The target is a family 5 extracellular solute-binding protein from Aurantimonadaceae, or possibly one domain of it.

Target sequence: MVLATVALAGCRTDAAPLAVPVGPAPNAAEVRYIRDTGAAIYRRQGFERTRGFVFAEPGRGFAVCLRAPLRDGRLDHTLLILQRRIEGAVSQVEDDATILRAAADVGPCRNRSDWVPA

The site centres on the target strand from D96 to L100 and the loops at either end. A 91-residue minibinder lays its sixth strand alongside, pairing backbone to backbone.

Starting binder sequence: SSVNITVTLRDRDTGRRYRIRARLSRRRRRQRFRVGNITVIVRVDRRGRITVSIYDRNGRLIMMRIRRLRDDDRDRRVDINIDLYDSGYLQ

Here is the predicted structure of the unmutated complex.
Amino acid sequence: MVLATVALAGCRTDAAPLAVPVGPAPNAAEVRYIRDTGAAIYRRQGFERTRGFVFAEPGRGFAVCLRAPLRDGRLDHTLLILQRRIEGAVSQVEDDATILRAAADVGPCRNRSDWVPA
Amino acid sequence: SSVNITVTLRDRDTGRRYRIRARLSRRRRRQRFRVGNITVIVRVDRRGRITVSIYDRNGRLIMMRIRRLRDDDRDRRVDINIDLYDSGYLQ
Repeated sequence: MVLATVALAGCRTDAAPLAVPVGPAPNAAEVRYIRDTGAAIYRRQGFERTRGFVFAEPGRGFAVCLRAPLRDGRLDHTLLILQRRIEGAVSQVEDDATILRAAADVGPCRNRSDWVPA
Repeated sequence: SSVNITVTLRDRDTGRRYRIRARLSRRRRRQRFRVGNITVIVRVDRRGRITVSIYDRNGRLIMMRIRRLRDDDRDRRVDINIDLYDSGYLQ
């Protein structure tokens, strides 16, 4: 968003909306699906997801990572793979997803710095 | 009518395959299977969403596969392939 400065007081608005991520990131419908799926997995709210897809290719899928704290303070990771994008504002989307939680499967989720609230 | 779901579990360490066959319907929406050290629950909901959930011996969910039954699933047969990377799960 481009802010036009109209300054009787000389102030700029600091609350400009963050830019919508460009490129391989979940859309609004996918964010809702990811949030709902993660809530079912972790049986709560308040977990995090990666901002973008950790991989995004036809045939491999479109994946995000989730993380939530364990009781001992370590972080649990979940790899959520959508086999296809969830399209549009019309919400009759077939889901086709794989959720992986074993240590051998969640390598893409380690050592990341792009966590946001889910 | 019934949905026939074949789940093939592949042990990635040994290459061995284990096959589960579930027959689900409006009156039986889930079936539970024990395979080695895991529990597999196959479920279908009213909208045709198929869920295969895999739990380790401690009851921790380690994998879930979600797939919708589609118009092009011939004779209401669905094949789901799952790779497991820890051979202790299927021993």

All structures and binding outcomes here, however plausible, are computed rather than measured. Each mutant is built on and compared with the running best, initially the starting binder.

Which tag fits the prediction for R49P: better, worse or tie?

Result: Worse, by far. R49, on the binder's fifth strand, forms a salt bridge with target D95. With proline, the binder cannot be placed reliably on the target. Proline removes the charge and also disrupts strands, and either could be responsible.

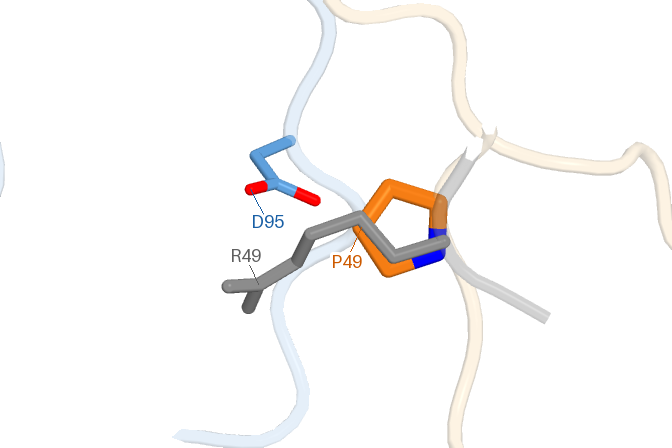
R49P is overlaid on the earlier design's pose, with the old side chain gray, the new one orange and target D95 blue. Here and below, any dashes link polar atoms that lie close in one sampled model; the discussion ignores those that don't recur across predictions.

Is the Y85N mutant predicted to be a stronger binder than the running best, or a weaker one?

Result: A much stronger one. In a binder loop, Y85 only grazes target D105, whereas N85 hydrogen-bonds to it. The short amide probably presents a donor to this helix carboxylate more readily than the bulky ring can. Y85N is carried forward.

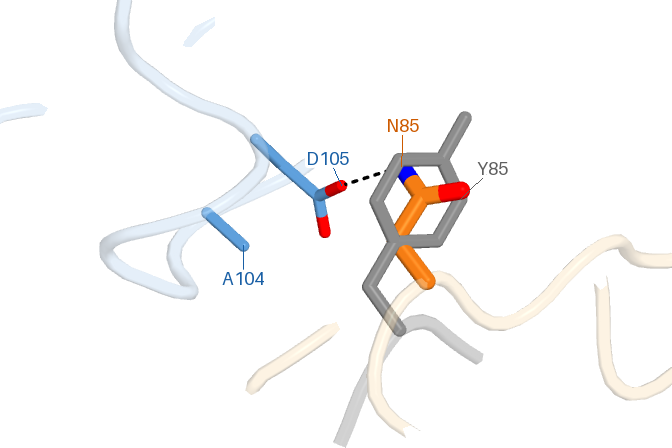
Y85N is shown with target A104 and D105.

Does predicted binding rise after D75G?

Result: No, it falls. Neither residue at this binder loop position keeps a target contact, but binder R65 loses a hydrogen bond to the backbone of target A97. Glycine may loosen the loop, with indirect effects on the interface.

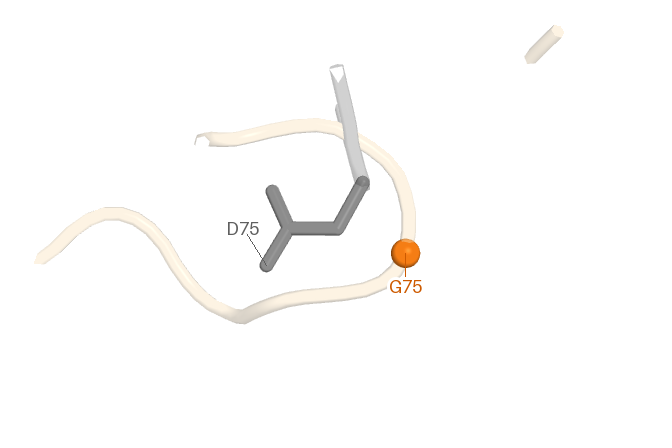
D75G is shown, with no target residue near enough to draw.

Is M64W harmful or helpful to modelled binding?

Result: Very harmful, apparently. M64, on the binder's sixth strand, shares a backbone hydrogen bond with target I99 and rests against it. The mutant has no dependable bound arrangement, suggesting that the rigid indole is too large for a space that accepts flexible methionine.

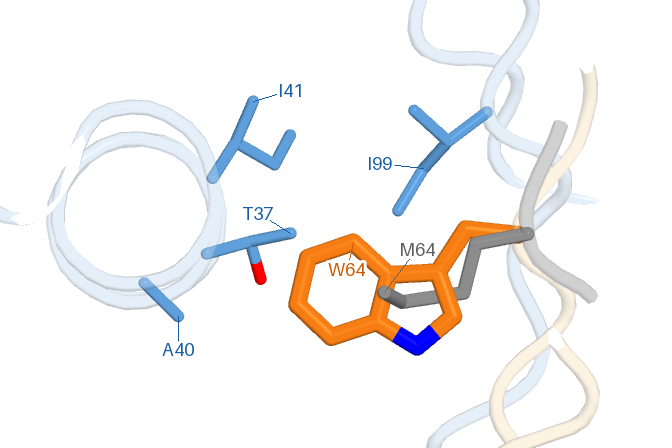
M64W is shown with target T37, A40, I41 and I99.

Does R68Y reduce the binder's predicted affinity for the target?

Result: Yes, sharply. R68, on the sixth strand, holds target D95 through a backbone hydrogen bond and a salt bridge, while tyrosine merely brushes it. Binder R49 also loses its bridge to D95. A new hydrogen bond from binder R65 to target T98 appears insufficient to compensate.

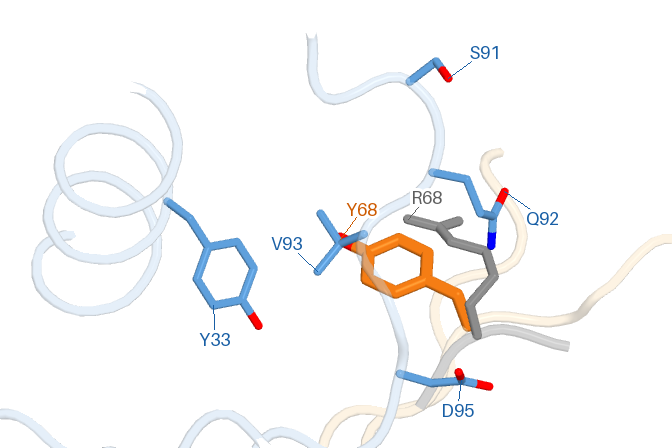
R68Y is shown with target Y33, S91, Q92, V93 and D95.

Is the computed outcome for M64E better, worse or a tie?

Result: Far worse. Glutamate retains both the backbone bond and the packing with target I99, but placing a charge against a hydrophobic side chain is probably costly. The salt bridges from binder R49 and R65 to target D95 and D96 disappear, as does binder L61's packing against target R101, although binder R60 and R68 gain packing contacts.

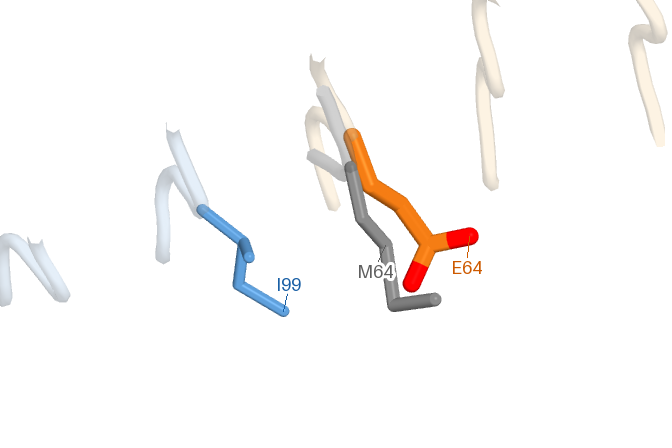
M64E is shown with target I99.

Should the M64Q mutant be expected to bind more strongly or more weakly?

Result: Much more weakly. Glutamine also keeps methionine's contacts with target I99, but binder I66 no longer rests on that residue, and binder R65 loses its bond to target A97. Since this neutral side chain of similar size fares badly too, the position seems to need hydrophobicity as well as fit.

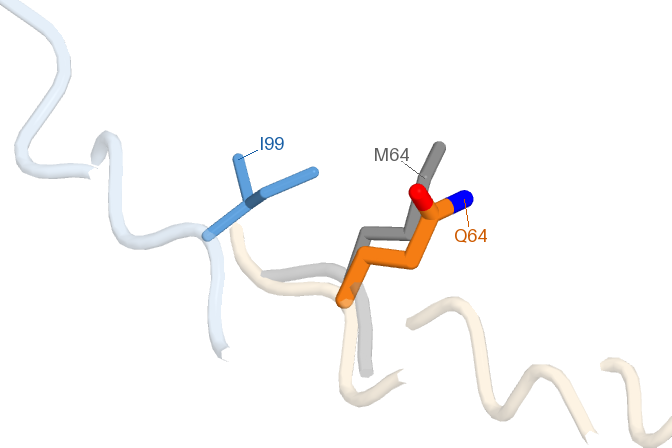
M64Q is shown with target I99.

Does modelled binding rise after R76N?

Result: Yes, it rises. Neither arginine nor asparagine at this binder loop position stays in touch with the target. Binder R49 does gain a hydrogen bond to target Y33, so the benefit may be indirect, though the contacts do not show how it arises. R76N joins Y85N in the running best.

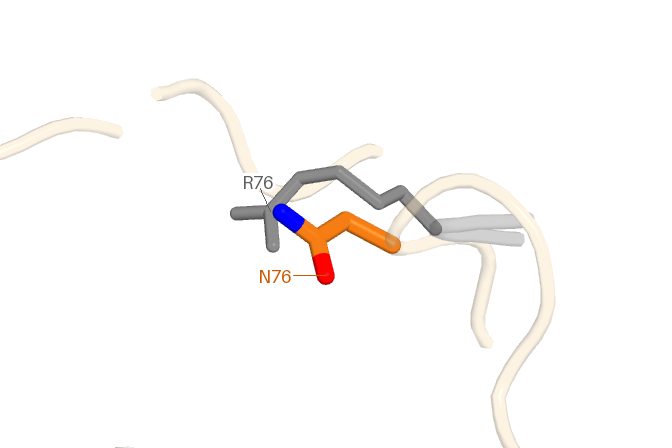
R76N is shown, with no target residue within drawing range.

Is R68E predicted to be harmful or helpful?

Result: Very harmful, apparently. In the running best, R68 now lies against target Q92 while keeping its backbone bond to D95. Glutamate touches target D95 and makes a backbone hydrogen bond to D96, but brings its negative charge close to that of D95, a likely source of repulsion. Binder R65 loses its links to target D96 and A97, and binder R49 its bond to target Y33.

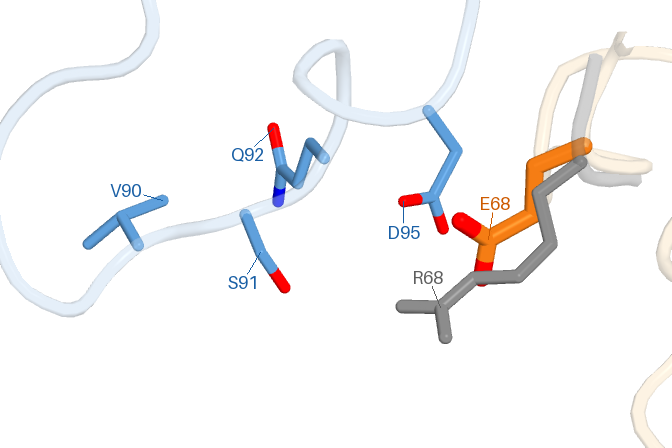
R68E is shown with target V90, S91, Q92 and D95.

Does R68Y reduce predicted affinity when added to R76N/Y85N?

Result: Yes, greatly. Arginine's hold on target Q92 and D95 gives way to glancing contacts with Y33, V90, V93 and D95. Binder R49 loses both its target partners, and binder R70 comes away from Q92. In both backgrounds, an aromatic ring seems a poor substitute for a flexible, positive side chain.

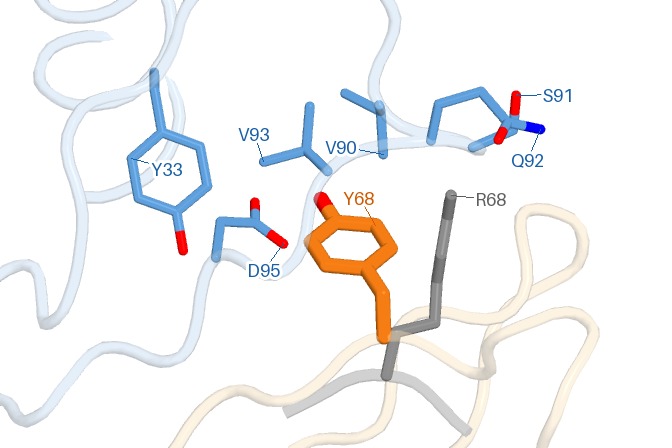
R68Y is shown with target Y33, V90, S91, Q92, V93 and D95.

How should the prediction for D71N be tagged: better, worse or tie?

Result: Worse. Binder loop residue D71 makes a backbone hydrogen bond to target Q92, while asparagine has no lasting contact. The bond from binder R49 to target Y33 goes too. Because the swap nearly preserves shape, aspartate's charge may help position the loop.

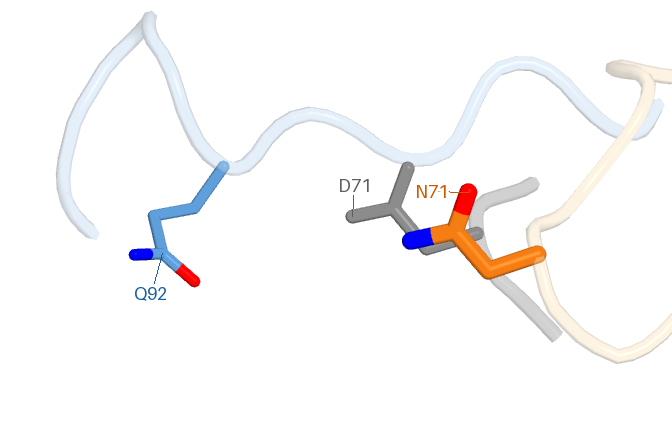
D71N is shown with target Q92.

Which better describes the modelled L69I mutant: a stronger binder or a weaker one?

Result: A far weaker one. L69, in the same loop, has a backbone hydrogen bond to target Q92 that isoleucine does not sustain. Neighbouring R68 lets go of target Q92 and its backbone bond to D95, and binder R49 loses target Y33. Branching closer to the backbone may alter the loop's shape.

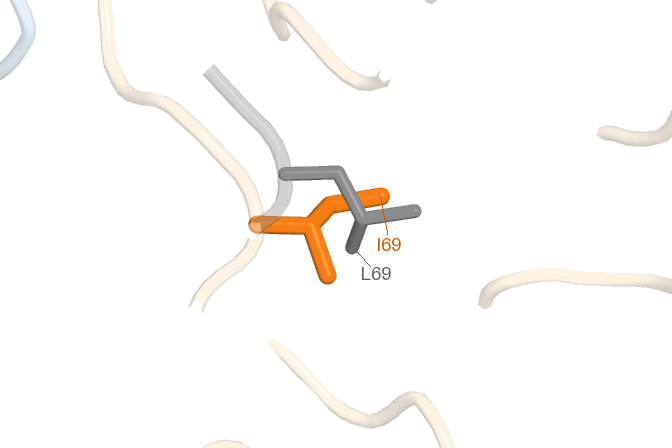
L69I is shown, with no target residue close enough to include.

Does computed binding rise after D71K?

Result: No, it falls steeply. As with asparagine, the bond to target Q92 and binder R49's bond to target Y33 vanish. Binder R68 additionally loses its Q92 packing and its backbone bond to target D95. Reversing the charge seems to disturb the loop more than neutralizing it.

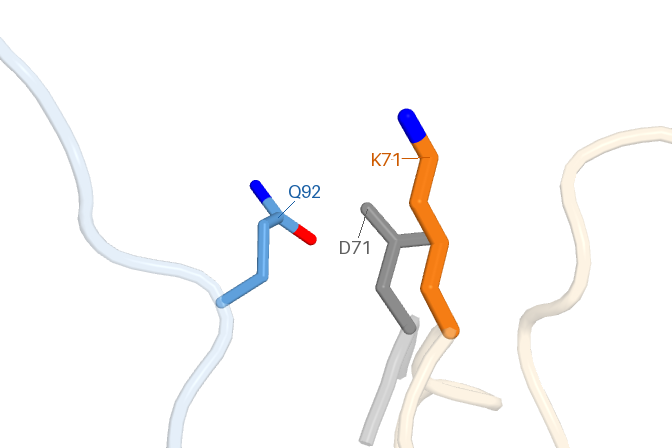
D71K is shown with target Q92.

Is L69K expected to harm or help binding?

Result: To harm it, severely. Lysine gives up leucine's backbone bond to target Q92, and binder R49, R65 and R70 lose contacts with target Y33, A97 and Q92, respectively. Taken with L69I, this suggests that the loop depends on leucine's particular shape.

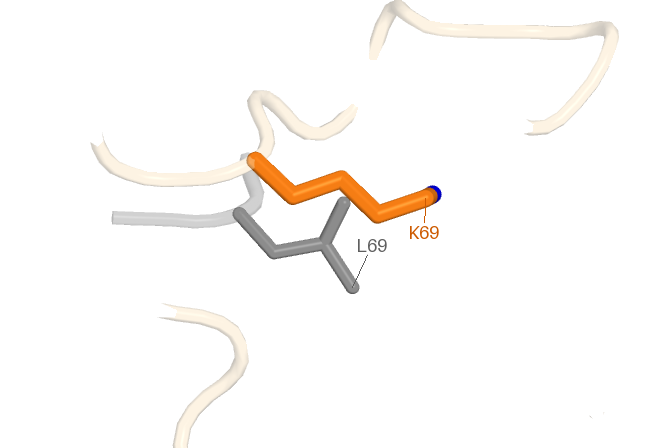
L69K is shown, with no target residue near enough to appear.

Does L61R reduce the binder's modelled affinity?

Result: Yes, drastically. L61, just before the binder's sixth strand, leans on target R101 and makes a backbone hydrogen bond to it. No trustworthy pose emerges for the mutant. An added positive charge beside R101 is a plausible cause.

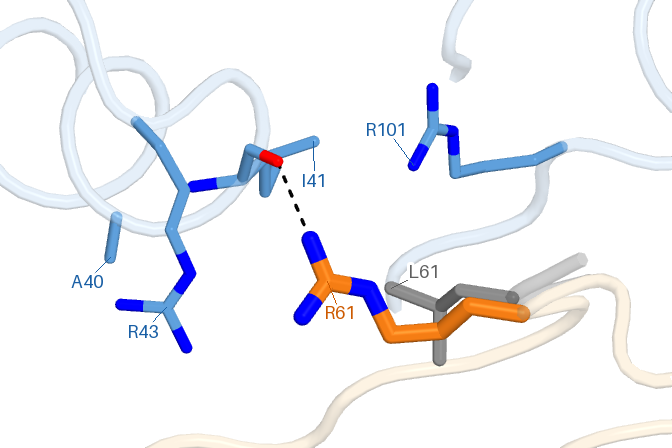
L61R is shown with target A40, I41, R43 and R101.

Is R70L predicted to do better, do worse or tie?

Result: Far worse. Binder loop residue R70 lies against target Q92 and V93, whereas leucine settles on neither. Binder D71 and R49 also lose their hydrogen bonds to target Q92 and Y33. Leucine may lack the reach and polar tip suited to this surface.

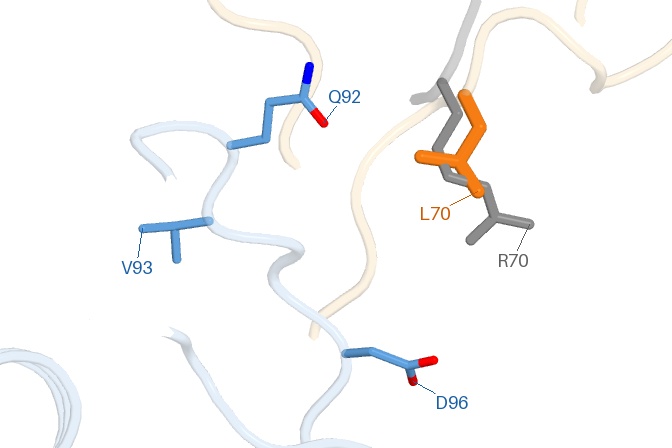
R70L is shown with target Q92, V93 and D96.

The overall best is R76N/Y85N, which has a confidently modelled interface and is predicted to bind far better than the starting binder.

Final binder sequence: SSVNITVTLRDRDTGRRYRIRARLSRRRRRQRFRVGNITVIVRVDRRGRITVSIYDRNGRLIMMRIRRLRDDDRDNRVDINIDLNDSGYLQ

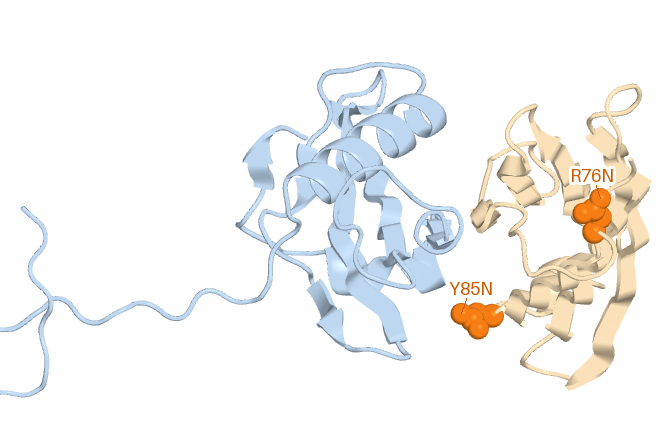
The final complex is shown with the target pale blue, the binder pale orange and the R76N/Y85N side chains as orange spheres.

The predictions favor a binder whose I62, M64, I66 and R68 pair with the backbone of target R101, I99, A97 and D95. They prefer a flexible hydrophobic side chain at binder position 64, leucine at 61, and arginines at 49, 65 and 68 near the acidic target residues D95 and D96. The binder loop of L69, R70 and D71 does best left intact against target Q92. Asparagine suits binder position 85, where it bonds to target D105, and position 76, where it seems to act indirectly. They disfavor proline at 49, positive charge at 61, bulk or polarity at 64, acidic or aromatic residues at 68, glycine at 75, and even conservative swaps at 69 and 71.